# Side-chain replacements in a nanobody against a YlbF family regulator

The target, a YlbF family regulator from Caldilineaceae: MTTGRQNDSRRALQLVMRHCAALQRWQLSRLYREDAHFREICRHYAICVDMQNKYARDSHTLEARRFQAQYEDLMKSLMAEVLAMVVSTETGGNSDGAQGHSRHG

The starting nanobody: QVKLQQSGGGLVQPGGSLRLSCAASESIASAASAGWYRQAPGNQRELVATIYSSGAALYADSVKGRFTISRDNAKNTVYLQMNNLEPGDTAVYYCNLHIRRGGGYTYDYWGQGTQVTVSS

Co-folded model of the target and the binder:
């Protein structure tokens, strides 16, 4: 019932989904529910967005532009991992022989 | 089943340094990510640092510039170098590892925790 934490989690997924609008949104929602690593990626992506916005306020300094570039690189890395997870879910399937099912520990 | 064994914690003065280690029972070369989280009494567990398979690392803003995460695939070990420690860094530190498994998902594994105490 922690509203602040739930709001942050919902926001984190939405930020990722906006970048993956061309991907299968239902797979992203399912991954968010079922995969702890995907939830972590979403939270970290949201941190990057927040830091990028923080440094955008002072985009005229060299230091702020360097930090923005670092967070842009991190966001690219996180999105690449998201795409790899989506592709793996589509091709890997359920280990019991059925395709399209997802598992996590 | 992956097991993570942590070491390197303890009591240190403000301004001091510690290096935390997290040794995995399996190869970490194919891990999607490895990281460190910390939890002080009465607080939520919070991110300290995560390193991804690409080599990119994300740090909590409060530790950026003072802490460095690294991994040594030959030793199956993840490290956290902590410099210029402050009393606010006092917490139990947990390493975690995300390993890809069949079906396209990753599973997370956590170390047992190690206490870091920064006391004036």
């Amino acid at each position: 019932m922690t509203t602040g934490r739930q709001n942050d989690s919902r926001r984190a997924l939405q930020l990722v989904m906006r970048h993956c609008a061309a991907l299968q949104r239902w797979q992203l929602s399912r991954l968010y529910r079922e995969d702890a690593h995907f939830r972590e990626i979403c939270r970290h992506y949201a941190i990057c967005v927040d830091m990028q916005n923080k440094y955008a306020r002072d985009s005229h300094t060299l230091e702020a532009r360097r930090f923005q570039a670092q967070y842009e690189d991190l966001m690219k890395s996180l999105m690449a991992e998201v795409l790899a997870m989506v592709v793996s879910t589509e091709t890997g399937g359920n280990s019991d022989g059925a395709q399209g099912h997802s598992r996590h520990g | 089943q992956v097991k993570l064994q942590q070491s390197g914690g303890g009591l240190v003065q403000p301004g001091g340094s510690l290096r935390l280690s997290c040794a995995a029972s399996e190869s970490i070369a194919s891990a999607a990510s490895a990281g460190w989280y910390r939890q002080a009494p009465g607080n939520q567990r919070e991110l300290v640092a995560t390193i991804y398979s690409s080599g990119a690392a994300l740090y909590a803003d409060s530790v950026k510039g003072r802490f460095t995460i690294s991994r040594d695939n030959a030793k199956n070990t993840v490290y956290l170098q902590m410099n210029n420690l402050e009393p606010g860094d006092t917490a139990v530190y947990y390493c975690n590892l995300h390993i890809r498994r069949g079906g396209g998902y990753t599973y997370d594994y956590w170390g047992q925790g190690t206490q870091v105490t920064v006391s004036s």

The site is mostly helical. One stretch of the target presents D35, H37, E40 and H44, followed by M51 and K54, and another contributes F67, Y71, L74, L78 and E81. The nanobody meets this surface with its CDRs and part of its framework. Both chains are numbered sequentially, without an antibody numbering scheme.

All structures and effects on binding here are a prediction model's estimates, presumably reasonable but never measured. Each variant is built on the best design so far, the incumbent, and compared with it. Replacements are always in the binder.

## A32L/Y52F/G103T

This variant underperforms in silico. In the incumbent, A32 of CDR1 rests against target H37, Y52 of CDR2 hydrogen-bonds to target H44 and touches L78, and G103 of CDR3 grazes target G92. Phenylalanine lacks the hydroxyl, and the other replacements add bulk. The variant cannot be placed reliably, and any of the three could be responsible.

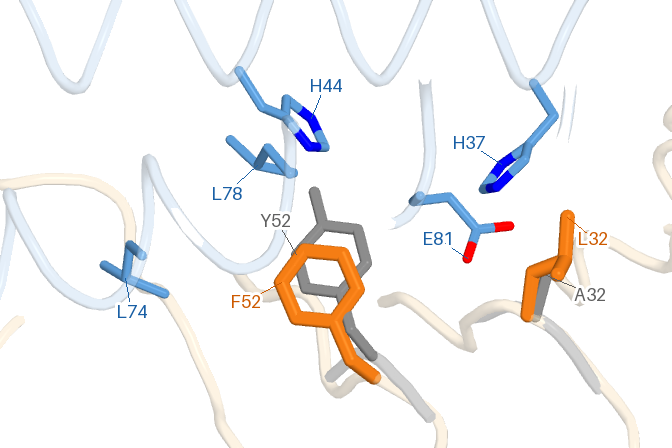
Y52F and A32L overlaid on the earlier pose near target H37, H44 and L78, with old side chains gray, new ones orange and target residues blue. Dashes in these pictures mark polar contacts in a single prediction; the text goes by what most predictions agree on, which may be fewer bonds.

## Y52N

With Y52N alone, predicted affinity decreases sharply, and the binding mode becomes uncertain. Asparagine can still form hydrogen bonds, but it is probably too short to reach target H44 and offers no ring to lay against L78.

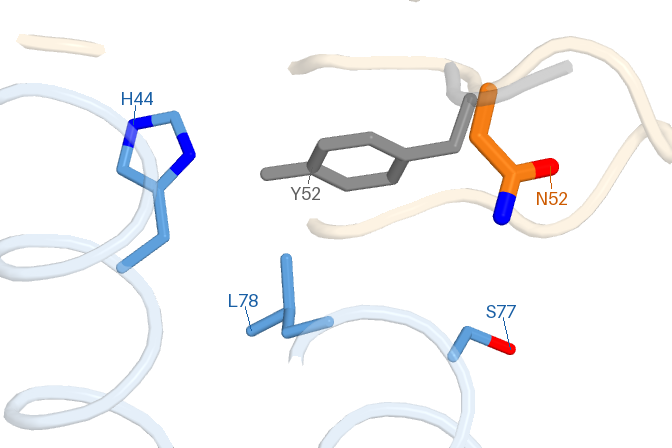
Y52N overlaid on the earlier pose, with target H44, S77 and L78.

## S53G/Y107H

Predicted affinity is essentially unchanged, so the incumbent stays. Position 53 in CDR2 has no lasting contact as serine or glycine. In CDR3, Y107 leans on R103 in the target's C-terminal tail, and histidine gives that up. The tail contact therefore seems to be worth little.

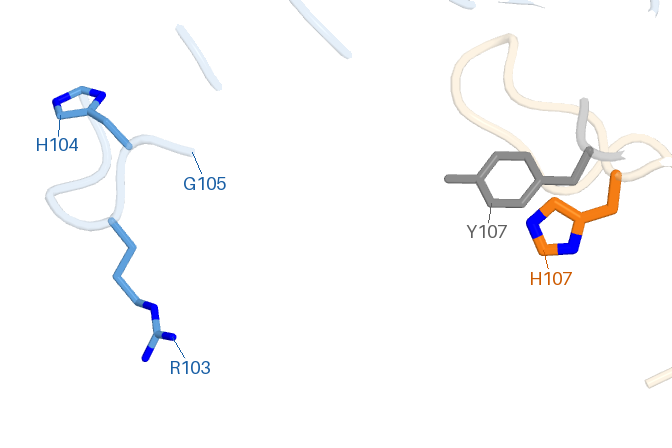
Y107H beside target R103, H104 and G105.

## Y52W

Tryptophan at 52 underperforms in silico and yields no dependable pose. It keeps an aromatic surface and a hydrogen-bond donor, but the ring is wider and the donor sits elsewhere. I infer that the space by target H44 and L78 suits the particular shape of tyrosine.

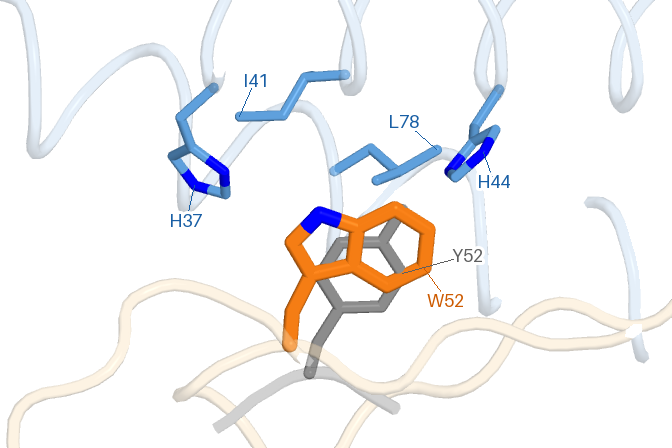
Y52W among target H37, I41, H44 and L78.

## N96G/H98D

This CDR3 pair brings a large decrease in predicted affinity. In the incumbent, N96 only brushes target E40, whereas H98 lies against H37 and E40 and hydrogen-bonds to the latter. Aspartate would face that carboxylate with a like charge, and glycine may loosen the base of the loop. The variant has no settled pose, and the two effects cannot be separated.

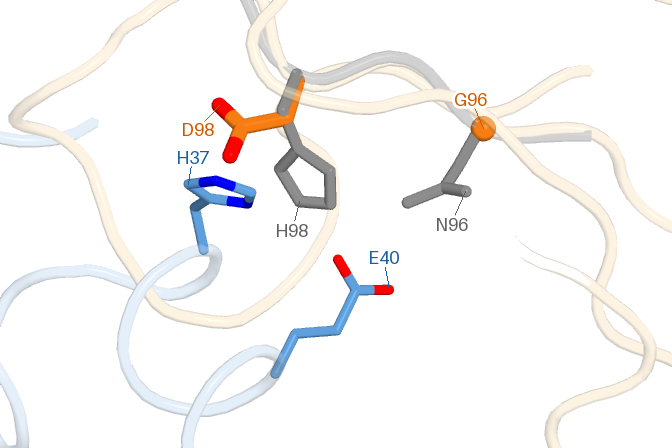
H98D and N96G overlaid on the earlier pose, with target H37 and E40.

## T50E/A57Y

Predicted affinity decreases with these CDR2 replacements. T50 sits against target H44, and A57 is at the margin of target L74. A long, charged glutamate near target E40 is a plausible problem, but so is the bulk of tyrosine, and the model gives no trustworthy arrangement to distinguish them.

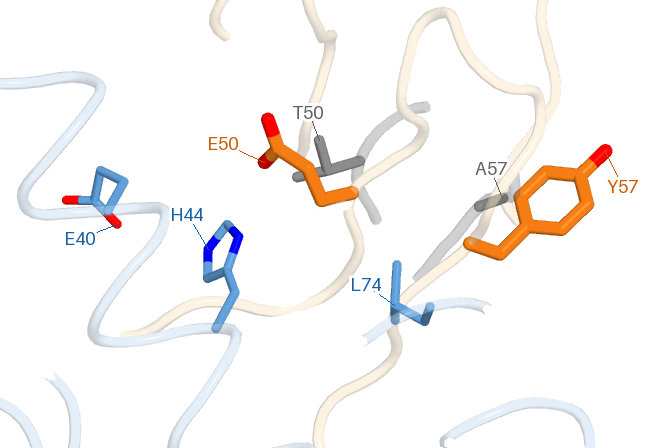
T50E and A57Y with target E40, H44 and L74.

## R100N/Y107T

The variant runs level with the incumbent in silico and is not kept. It loses the salt bridge from CDR3 residue R100 to target E81, the contact of Y107 with the target's tail, and the packing of H98 against target E40. Meanwhile, binder S33 and Y52 engage target H37, and binder Y105 hydrogen-bonds to target R30. Either the salt bridge contributes little or these gains offset it.

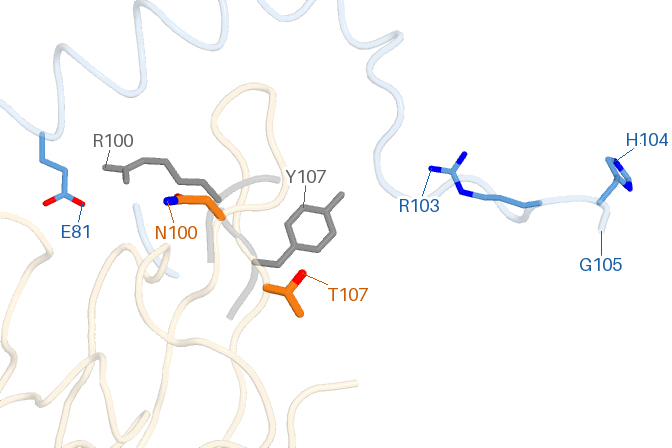
R100N and Y107T with target E81, R103, H104 and G105.

## T106I

T106I underperforms in silico, with no reliable docking. The CDR3 threonine hydrogen-bonds to target D35 and rests against H37. Isoleucine keeps the branching but puts hydrocarbon where the hydroxyl was, which probably makes it a poor neighbor for the carboxylate.

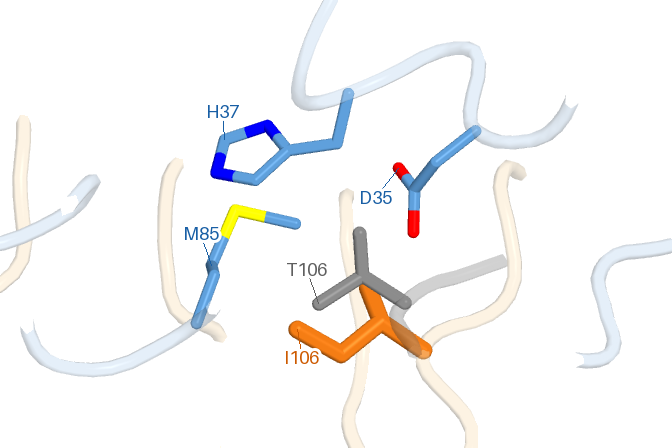
T106I overlaid on the earlier pose, with target D35, H37 and M85.

## T106D

Aspartate at the same position also decreases predicted affinity and leaves the pose unresolved. It is polar, but ordinarily cannot donate a hydrogen bond and would repel target D35. Polarity alone appears insufficient here.

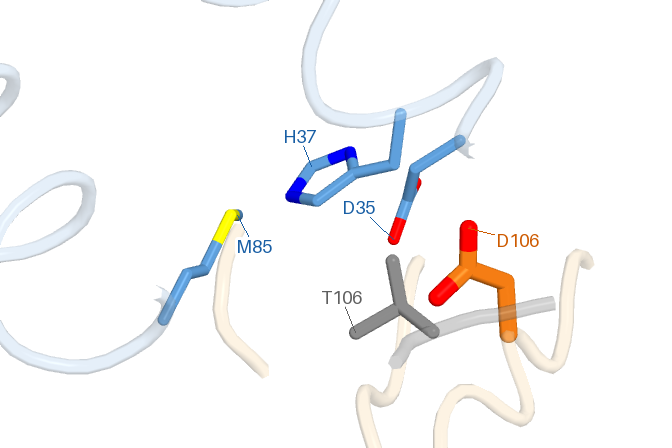
T106D near target D35, H37 and M85.

## T106N/Y107K/D108E

This variant outperforms the incumbent in silico, and all three CDR3 replacements are carried forward. N106 stays against target H37, although the hydrogen bond to D35 is absent in this model. K107 has no steady partner, and E108, like the aspartate before it, only skims target A36.

Elsewhere, binder S33 gains a hydrogen bond to target E40 and binder L58 reaches target I47, while binder K64 loses its bond to target Q70. A neutral amide plausibly suits the neighborhood of D35 better than isoleucine or aspartate, but the gain belongs to the set as a whole.

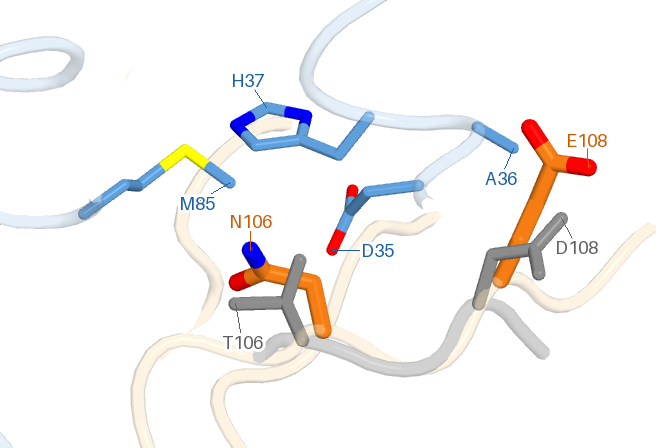
T106N and D108E with target D35, A36, H37 and M85.

## Y52W/G103A

On the new incumbent, this pair underperforms badly in silico and cannot be positioned with confidence. Y52 now touches target L74 as well as L78, still bonded to H44, while G103 passes lightly by target S88, T89 and G93. The result agrees with the earlier Y52W variant, though alanine may add a penalty by restricting CDR3.

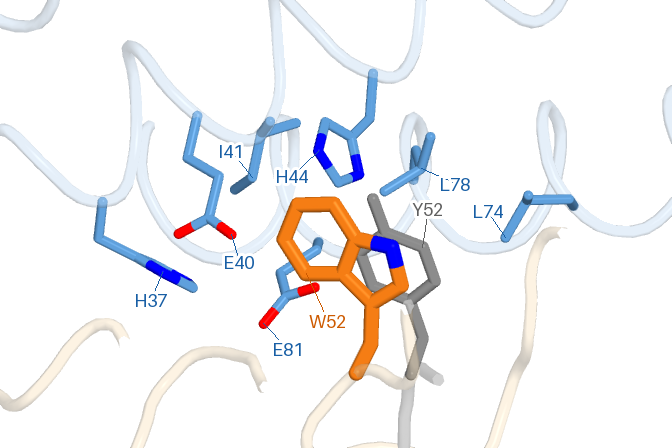
Y52W surrounded by target H37, E40, H44, L74 and L78.

## S53G

Taken alone, S53G leaves predicted affinity about where it was and is not adopted. Neither residue holds a contact with the target. A hydrogen bond appears between binder N106 and target D35, far from the replacement, without any evident benefit.

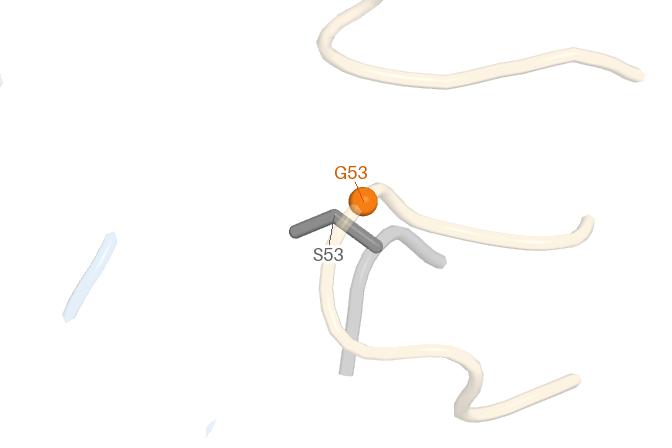
S53G, with no target residue close enough to be drawn.

## A56G/R100Y

Predicted affinity increases, and this variant becomes the incumbent. The changed residues do not account for it directly: A56 in CDR2 gives up its contact with target L74, R100 gives up the salt bridge to target E81, and neither new residue finds a steady partner.

The gains are further along CDR3, where Y105 settles against target E34 and N106 both touches and hydrogen-bonds to target D35. Framework Y37 loses its bond to target E40. The loop may be seating better, but neither replacement can be credited alone.

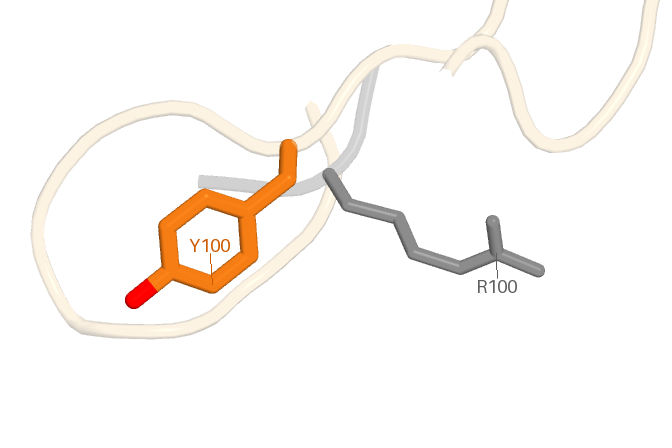
R100Y, with the old binder overlaid on the new pose and no target residue close enough to be drawn.

## A57I

A57I outperforms the incumbent in silico and is retained. Isoleucine, like alanine, has only a glancing contact with target L74, so the contacts do not explain the improvement. A β-branched residue might steady the CDR2 strand next to binder L58, but that is conjecture.

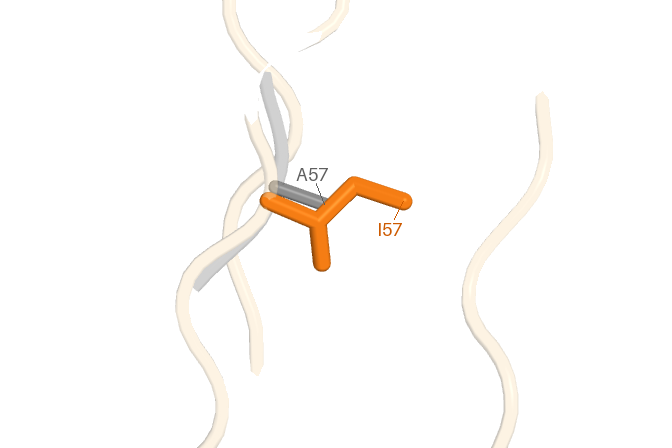
A57I, with no target residue near enough to be drawn.

## T50L/H98L/K107R

Predicted affinity decreases steeply, and no credible pose emerges. In the incumbent, T50 contacts target H44, H98 fits against target A36, H37 and E40, and K107 is at the fringe of A36. Leucine at 98 cannot keep the hydrogen bond to E40, and leucine at 50 may crowd H44. Both look likelier causes than the conservative K107R, though none is tested alone.

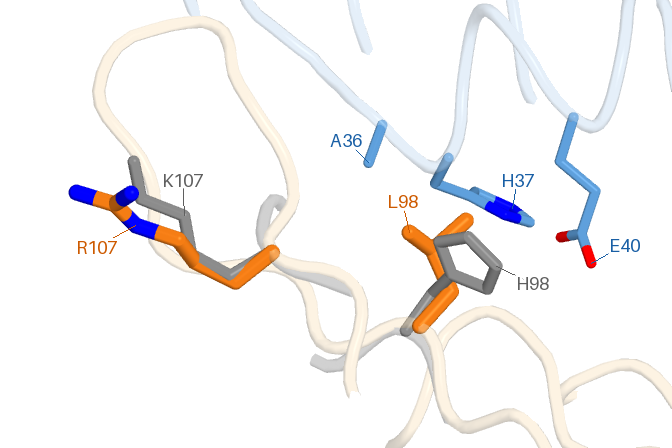
H98L and K107R overlaid on the earlier pose, with target A36, H37 and E40.

## Y105W

In silico, Y105W is roughly a tie, and tyrosine stays. This CDR3 residue hydrogen-bonds to target R30 and lies across L31, E34 and D35. Tryptophan covers the same patch and trades the hydrogen bond for packing against R30, while binder Y52 loses touch with target H37. Either aromatic surface seems adequate here.

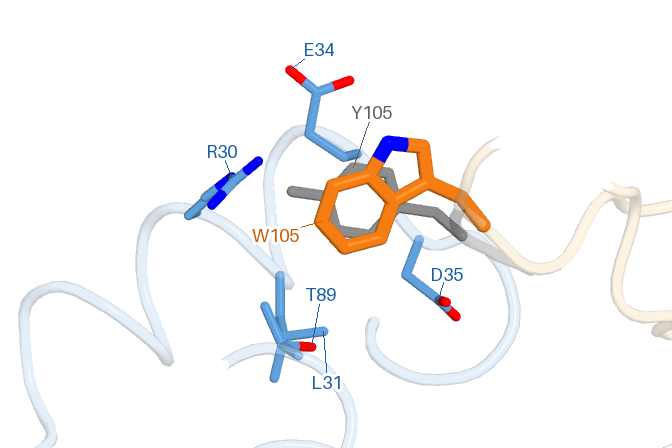
Y105W against target R30, L31, E34 and D35.

## H98R/E108D

This variant underperforms by a wide margin in silico, and its placement is uncertain. Position 108 merely returns to aspartate, at the edge of target A36 and R43, so suspicion falls on H98R without being proven. Arginine complements the charge of target E40, but may be too long for the space histidine fills beside A36 and H37.

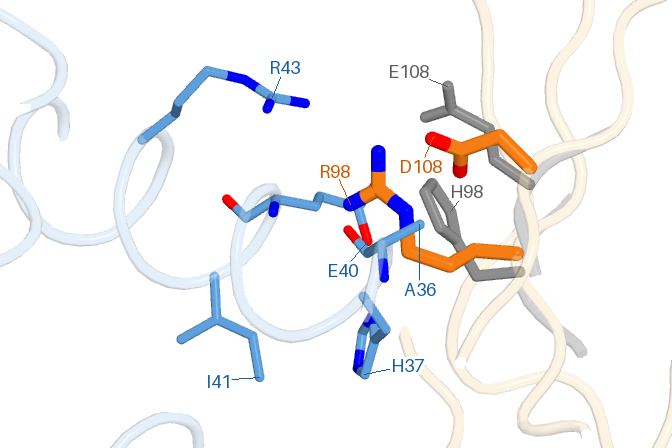
H98R and E108D overlaid on the earlier pose, with target A36, H37, E40 and R43.

## S33I

A large decrease in predicted affinity follows S33I, and the model no longer settles on a pose. This CDR1 serine hydrogen-bonds to target E40. Isoleucine removes the donor and probably forces a bulky, nonpolar group against the carboxylate.

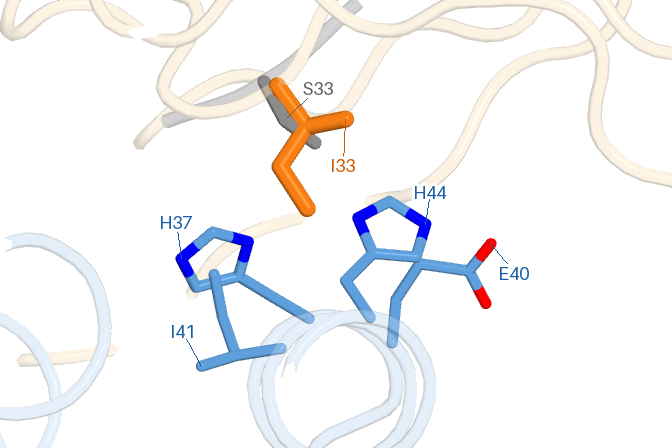
S33I near target H37, E40, I41 and H44.

## L58Y

L58Y also underperforms heavily in silico, with no convincing binding mode. The CDR2 leucine nestles among target H44, I47, C48, Y71 and L74, a largely hydrophobic hollow. Tyrosine is longer, flatter and polar at its tip, and probably cannot enter without pushing the partners apart.

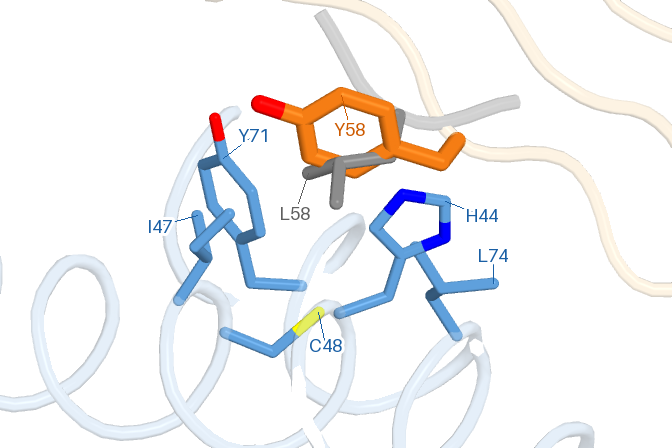
L58Y among target H44, I47, C48, Y71 and L74.

## The resulting design

The best design carries A56G/A57I/R100Y/T106N/Y107K/D108E. It far outperforms the starting nanobody in silico, and its interface is predicted with confidence.

Its sequence: QVKLQQSGGGLVQPGGSLRLSCAASESIASAASAGWYRQAPGNQRELVATIYSSGGILYADSVKGRFTISRDNAKNTVYLQMNNLEPGDTAVYYCNLHIYRGGGYNKEYWGQGTQVTVSS

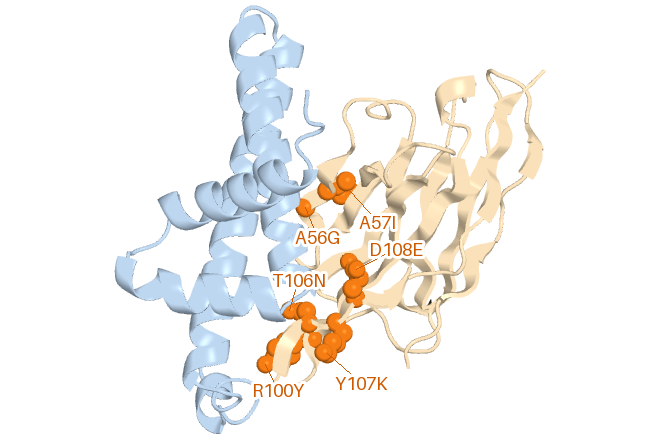
The whole final complex, with the target pale blue, the binder pale orange and side chains that differ from the start as orange spheres.

## What this target wants from a binder

The predictions favor a close fit around target H37, E40 and H44 and the adjoining hydrophobic surface. Binder Y52 supplies a ring against H37, L74 and L78 and a hydrogen bond to H44, while binder L58 fills the hollow with a medium-sized aliphatic side chain. Target E40 is best met by compact donors, S33 and H98. The single replacements Y52N, Y52W, L58Y and S33I all decrease predicted affinity. Every variant that changes H98 or T50 does too, although always with other replacements present.

Along target R30 to H37, the models favor an aromatic residue at binder 105 and a neutral, polar donor at 106, where asparagine ends up bonding to D35 and, backbone to backbone, to A36. Isoleucine and aspartate are to be avoided at 106. The final model also has binder A32 against target H37, Y37 and L47 at target H44, S54 bonded to target S77, D61 paired with target K54, and K64 against target F67 and Y71. None of these is tested in isolation.

The periphery is more forgiving. Position 53 accepts glycine, and the contacts with target E81 and the tail appear dispensable. The predicted gains mostly involve residues with little direct contact, so the models favor keeping the central side chains and exploring their neighbors in CDR2 and CDR3.